Substitutions in a minibinder against an Aminobacter AraC-like protein

The target was an AraC-like DNA-binding protein from an unclassified Aminobacter, possibly one domain of it.

Target sequence: MVMLRIAGGEELVPSGSGAKSGILQRFRQLVEMNFRSHWPVARYAEALGVSADRLHSICTSEIGKSPKALISERLAHEAALRLERSSLTIEQLGHALGFHDPAHFSSFFKQMIGVPPGRYRKIAASLQQEGRNAPTPGFADWP

Starting binder sequence: MSRRERRARRRLRRLVRRMLRRLSPRERRLYRRARRRVRTFREEVALYRAFYSKVLRRKLPPGERRLFERVMREDARA

A model of the two together, with the target as the first chain:
């Protein structure tokens, strides 16, 4: 859900505690550029010039979440937005987000969001105000 | 369901009810129609996420946005 938000971390300029802040800022930028490519945490750490353990320590101490959790959240957040805002099929959306197997994408999304992606789209669509003429939208068939 | 889980769900629902007061009557009707169609707690949480994304976020001050997001992370998993 939440994008990679860190206190004061929108710029790349270090401060007095700036080594951790600077690493977090660069991590955020790398994730934004590469989350669809499904980089392992070790690859992010290598690009940042730190060990995977140090990256993990920085993320947990500063944000309270592992780097893997942060990457997964960015990916799930993007999936949810696209389900809300586009007509891509579940298969097309999974492929656009770097999943080669639609079942894997669906399982990932359910794990992160709590419902399957098709169901999420229907729930989100029920909040649409435009073009609603039917007294019983498609969700009326659900228990 | 554990006592902790029941408390977390009550906190989440109470927060959402409070935030509904910031909506127009039309927006509240839209929410209520959508809410009737979800049956499980997992679906209820998904509705809150979508509702926040599409409607509520723009109407909340930054502090309340942070509160909603924190409660969603903590209480929705319970």
């Amino acid at each position: 859900m939440v994008m990679l938000r860190i206190a004061g971390g929108e710029e790349l300029v270090p401060s007095g505690s700036g080594a951790k802040s600077g690493i977090l800022q660069r991590f955020r930028q790398l994730v934004e550029m590469n989350f669809r490519s499904h980089w392992p945490v070790a690859r992010y750490a290598e690009a940042l010039g730190v060990s995977a353990d140090r990256l993990h320590s920085i993320c947990t101490s500063e944000i309270g979440k592992s780097p893997k959790a942060l990457i997964s959240e960015r990916l799930a957040h993007e999936a949810a937005l696209r389900l809300e805002r586009s007509s891509l099929t579940i298969e097309q959306l999974g492929h656009a987000l770097g999943f080669h197997d639609p079942a894997h994408f669906s399982s990932f999304f359910k794990q992160m969001i709590g419902v399957p992606p098709g169901r999420y789209r229907k729930i989100a669509a029920s909040l649409q105000q435009e073009g609603r003429n039917a007294p019983t939208p498609g969700f009326a068939d659900w228990p | 369901m554990s006592r902790r889980e029941r408390r977390a769900r009550r906190r989440l629902r109470r927060l959402v009810r409070r935030m509904l007061r910031r909506l127009s009557p039309r927006e509240r009707r839209l929410y209520r129609r959508a809410r009737r169609r979800v049956r499980t707690f997992r679906e209820e949480v998904a509705l809150y996420r979508a509702f926040y994304s599409k409607v509520l976020r723009r109407k909340l001050p930054p502090g309340e946005r942070r509160l909603f997001e924190r409660v969603m992370r903590e209480d929705a998993r319970a």

All structures and binding outcomes here are computational predictions, and none came from an assay.

1. The first mutant combined R49W and M72Y. In the starting binder, which served as the template, R49 in helix 3 packed against target I113 and Y120, and M72 in helix 4 against target M1. Predicted binding after these substitutions was much weaker. No reliable bound arrangement emerged. The bulky rings may have fitted poorly, but their effects could not be separated.

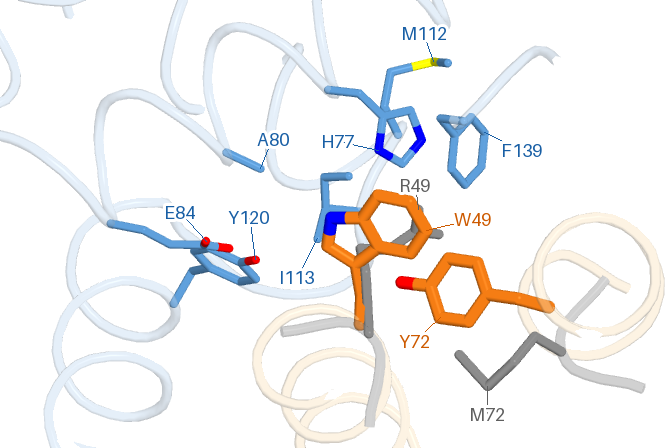
R49W and M72Y with target residues including E84, I113 and Y120; old side chains are gray, new ones orange and target residues blue. Dashes in these pictures mark polar contacts in a single prediction; the discussion ignores those that don't recur across predictions.

2. L47K replaced a helix 3 leucine that rested on target I123 and L127. The mutant's modelled grip on the target loosened sharply, and it could not be placed with confidence. Burying a charge against these nonpolar side chains was probably costly.

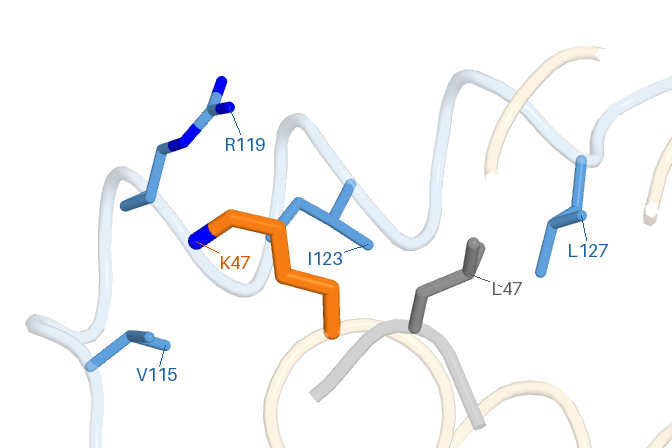
L47K overlaid on the template's pose, with target I123 and L127.

3. E43P replaced a helix 3 glutamate that formed a salt bridge with target R119 and packed against I123. With this substitution, computed binding went down steeply, leaving no dependable complex. Proline cannot supply the charge pair, which was likely important, and it may also have disturbed the helix.

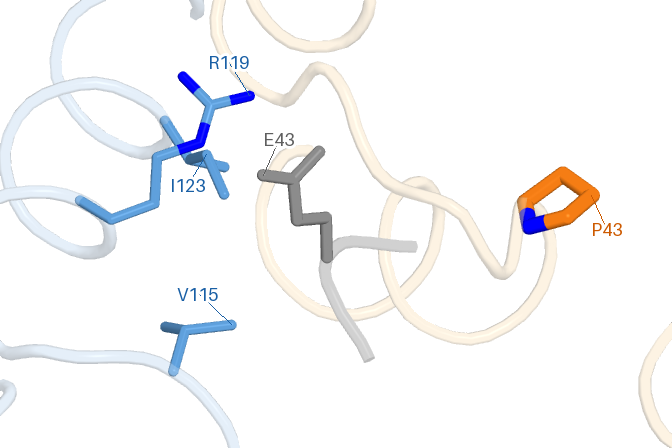
E43P overlaid on the template's pose, with target V115, R119 and I123.

4. A46R replaced a helix 3 alanine lying against target V115 and Y120. Relative to the template, the mutant greatly reduced predicted binding. Its position on the target was unresolved. A snug nonpolar site probably had no room for a long, charged side chain.

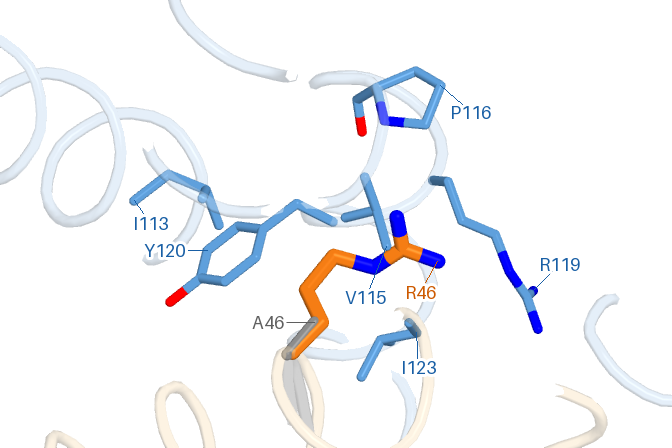
A46R overlaid on the template's pose, with target V115, R119 and Y120.

5. The binder was changed by E69D in helix 4, where the glutamate touched target M1. What followed was a severe impairment of predicted binding, with no trustworthy pose. Aspartate keeps the charge and favors helices less, but so peripheral a contact did not explain the size of the loss.

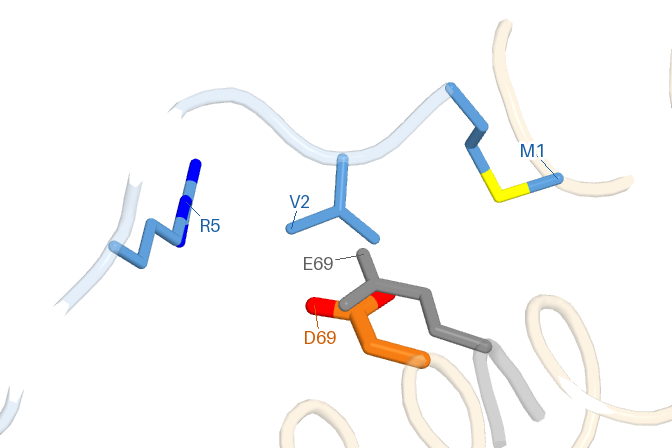
E69D overlaid on the template's pose, with target M1, V2 and R5.

6. This mutant paired E43D with R57A, both in helix 3. E43 paired with target R119 and touched I123, while R57 sat near the like charge of target R5. Computed binding afterwards was far weaker, and no convincing complex formed. The shorter aspartate may have fallen short of R119, although R57A could also have contributed.

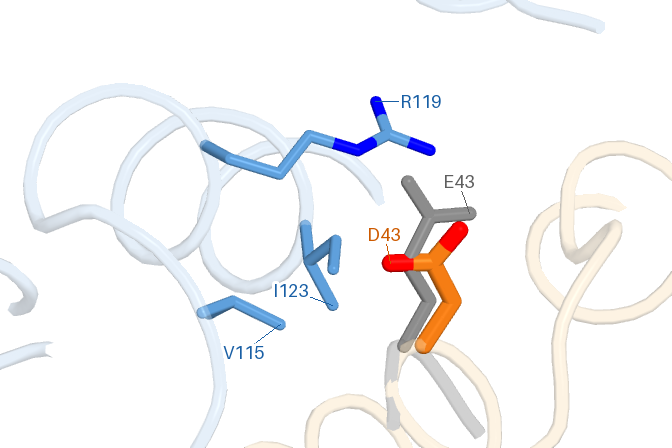
E43D overlaid on the template's pose, with target V115, R119 and I123.

7. R49E reversed the charge of the arginine lying against target I113 and Y120. The predicted grip loosened greatly, and the binder's placement became uncertain. Arginine can lay its long stem and flat, positive tip along such side chains, which glutamate probably could not imitate.

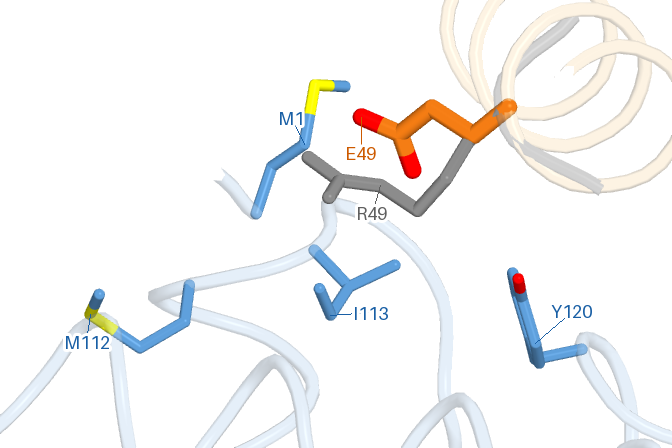
R49E overlaid on the template's pose, with target M112, I113 and Y120.

8. R42V and R49Q were made together in helix 3. R42 had touched target G114, and R49 target I113 and Y120. Modelled binding went down a long way, without a credible pose. Given mutant 7, losing R49 may have been enough, and the effect of R42V remained unknown.

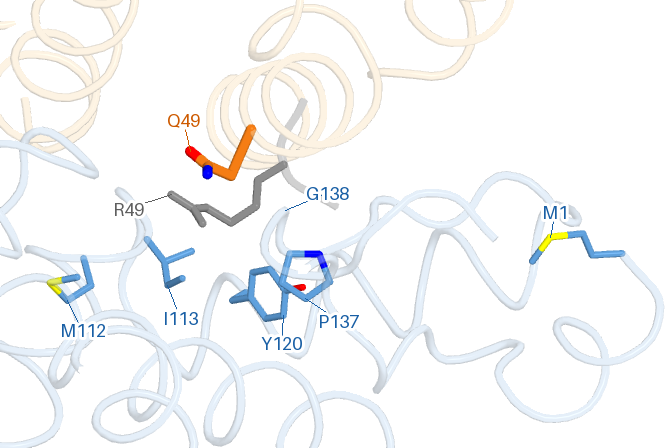
R49Q with target residues including M112, I113 and Y120.

9. L30R replaced a helix 2 leucine that packed against target L127 and Q129. The mutant improved predicted binding relative to the template. R30 hydrogen-bonded to the backbone of target L127 and lay against E130. The pose shifted, and binder R26 lost its contacts with target Q129, as did binder A50 with target Y120. Arginine likely suited this polar edge, where the target's helix gives way to a loop. L30R was carried into the template.

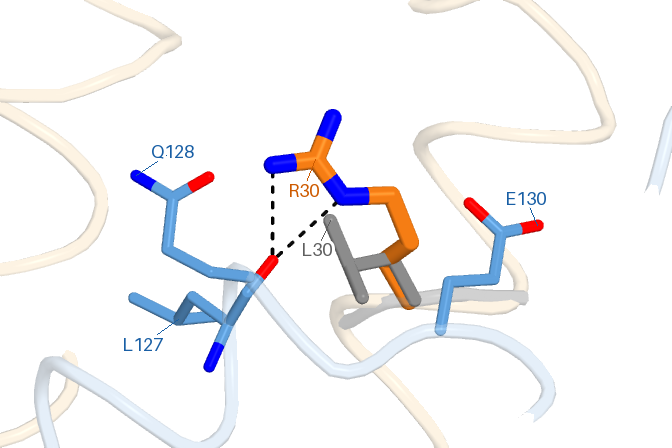
L30R with target L127, Q128 and E130, the old binder overlaid on the new pose.

10. The binder was changed by E69F, at a helix 4 position that no longer had a steady target contact. The predicted result was a large impairment, with no reliable complex. As with E69D, the contacts did not account for it.

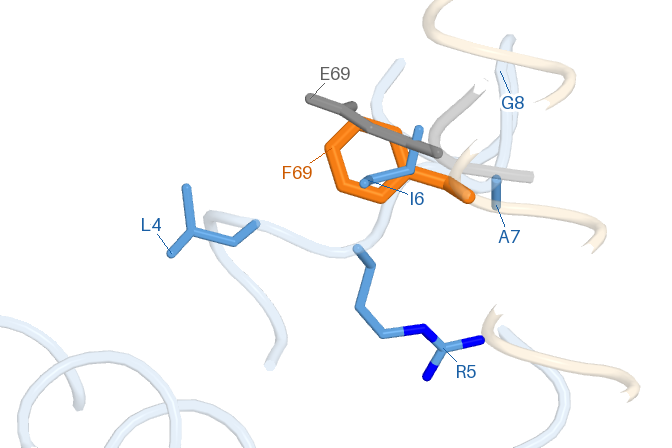
E69F overlaid on the template's pose, with target L4, R5 and I6.

11. L47R and A50L were combined in helix 3, where L47 rested on target I123 and L127, and A50 on target A124. Binding was predicted to be much weaker, and the mutant found no settled position. A charge at 47 probably hurt as in mutant 2. Leucine may also have crowded A124, but it was not tested alone.

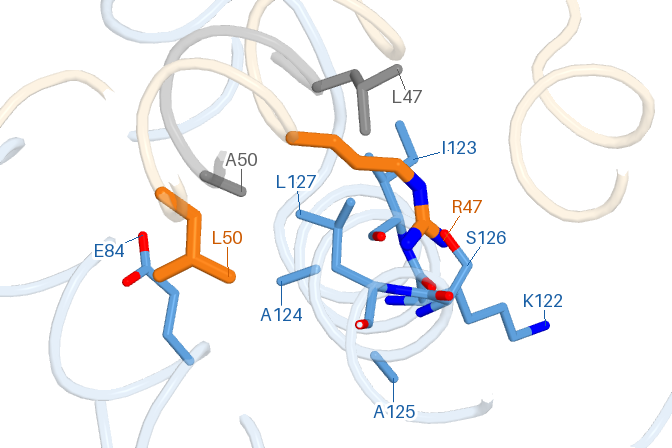
A50L and L47R overlaid on the template's pose, with target I123, A124 and L127.

12. R37E reversed the charge of a helix 2 residue that had a backbone hydrogen bond with target R119. The computed grip tightened. E37 kept that bond, and the pose shifted, bringing binder R57 near target R5 again. No new salt bridge appeared, so the gain may have come from a better general charge match between this arginine-rich binder and the area around R119. R37E joined L30R in the template.

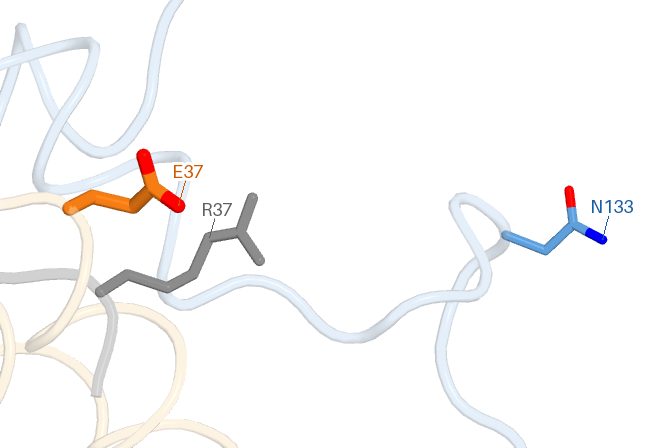
R37E with target N133.

13. R21P replaced a helix 1 arginine that had no steady contact with the target. Predicted binding went down. P21 made no lasting contact either, though the pose shifted and binder R30 came to rest on target L127. Proline may have acted indirectly by distorting helix 1.

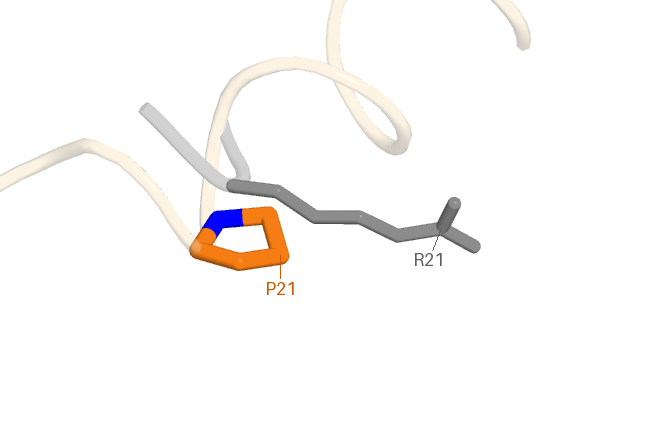
R21P, the old binder overlaid on the new pose, with no target residue close enough to draw.

14. This mutant combined R26E in helix 2 with V55I in helix 3, where neither old residue steadily touched the target. It improved modelled binding over the template. I55 packed against target L127, E26 only grazed target E130, and binder R57 moved away from the like charge of target R5. Isoleucine's extra carbon plausibly extended the nonpolar contact, but neither substitution could be credited alone. Both were carried forward.

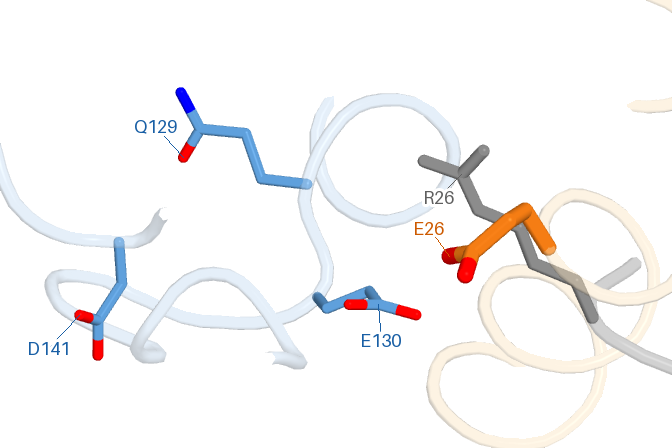
R26E with target Q129, E130 and D141.

15. The binder was changed by E43W, removing the glutamate that paired with target R119 and packed against V115 and I123. A large impairment of predicted binding followed. In a different pose, W43 hydrogen-bonded to the backbone of target I113 and lay against I113, G114, V115, Y120, I123 and P135. This broader contact apparently could not make up for losing the salt bridge and the earlier arrangement.

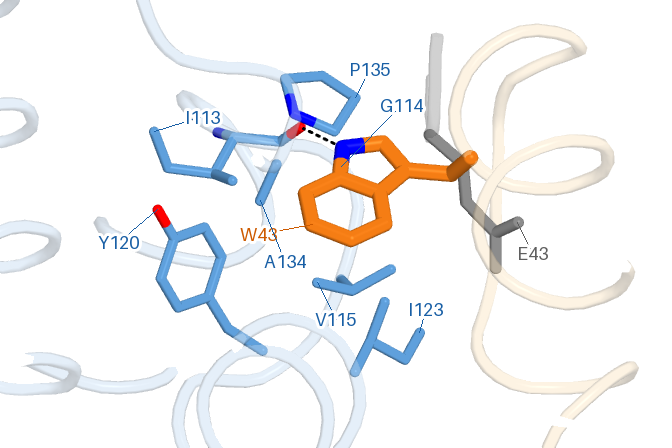
E43W with target residues including I113, V115, Y120 and I123.

16. R49V put a short, branched residue in place of the arginine lying on target I113 and Y120. Computed binding was far weaker, and no secure pose was found. Nonpolar character alone seemed insufficient, consistent with a need for arginine's reach, shape or charge.

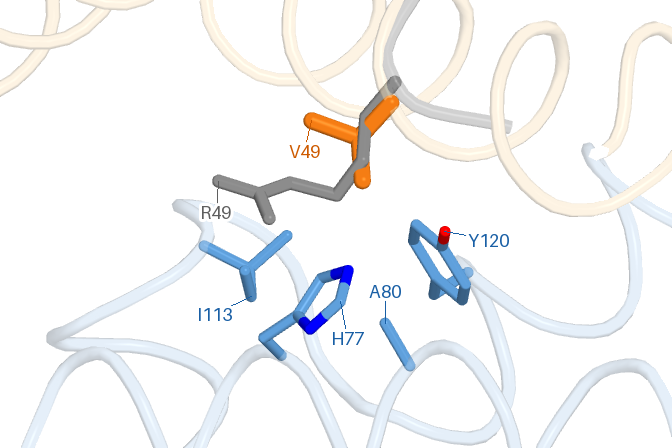
R49V with target H77, A80, I113 and Y120.

17. S2T altered a loop residue at the binder's N-terminus that had no steady target contact. The predicted grip neither tightened nor loosened appreciably. T2 also made no lasting contact, so this conservative substitution probably had little to act on. The template was kept.

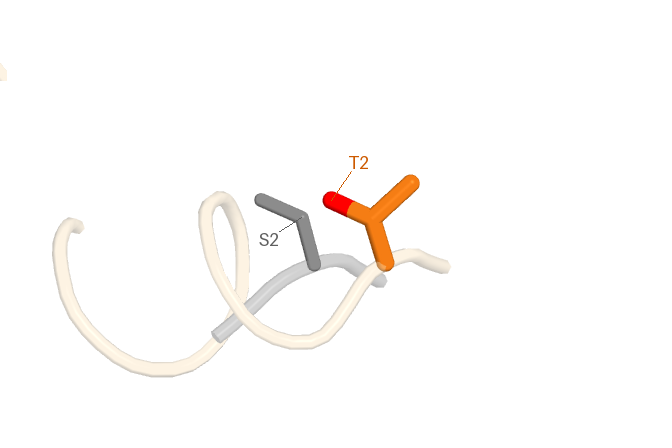
S2T, with no target residue close enough to draw.

18. R33N and E43W were made together. R33 in helix 2 had brushed target Q129 and E130, while E43 paired with target R119 and touched V115 and I123. Predicted binding went down steeply. The pose differed from the template's, with N33 just reaching target R119 and W43 repeating its contacts from mutant 15. E43W had caused a large loss alone and was the likely cause here.

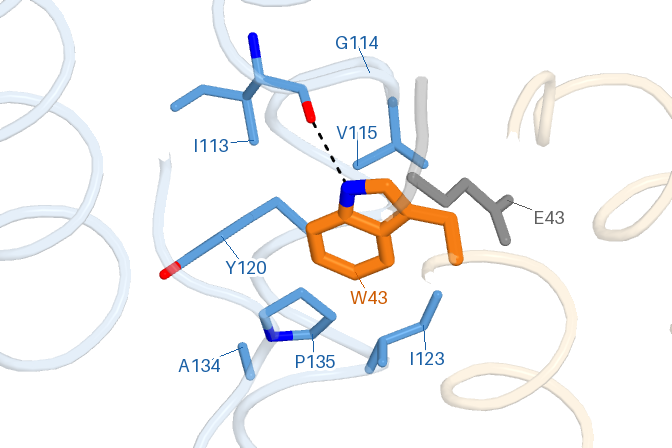
E43W with target residues including G114, V115, Y120 and P135.

The best design overall was mutant 14, carrying R26E, L30R, R37E and V55I. Its interface was modelled with confidence, and its predicted binding was far better than the starting binder's.

Final binder sequence: MSRRERRARRRLRRLVRRMLRRLSPEERRRYRRARREVRTFREEVALYRAFYSKILRRKLPPGERRLFERVMREDARA

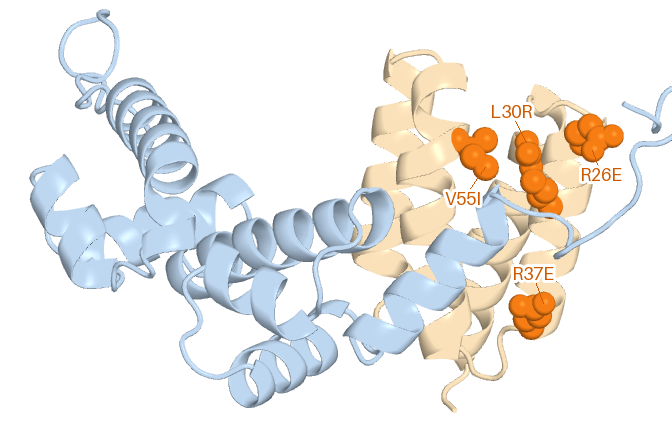
The final complex, with the target pale blue, the binder pale orange and side chains that differ from the start as orange spheres.

The predictions favor a binder whose helix 3 covers the target's largely nonpolar surface of I113, V115, Y120, I123, A124 and L127. On the binder, they favor alanine at 46 and probably 50, leucine at 47, arginine at 49 along target I113 and Y120, and glutamate at 43 to pair with target R119. Binder F51 and I55 added nonpolar cover for target L127, and binder S53 and K54 met target E84, although none of these was tested alone.

The gains came around this core. In helix 2, the predictions favor arginine at 30, which ended up against target L127, Q128 and Q129, and glutamate at 37 near target R119. E26 and I55 were favored as a pair. The predictions argue against positive charge at 47, a large charged residue at 46, proline at 21, and replacing E43 or R49. They also favor keeping E69, for reasons its contacts did not reveal.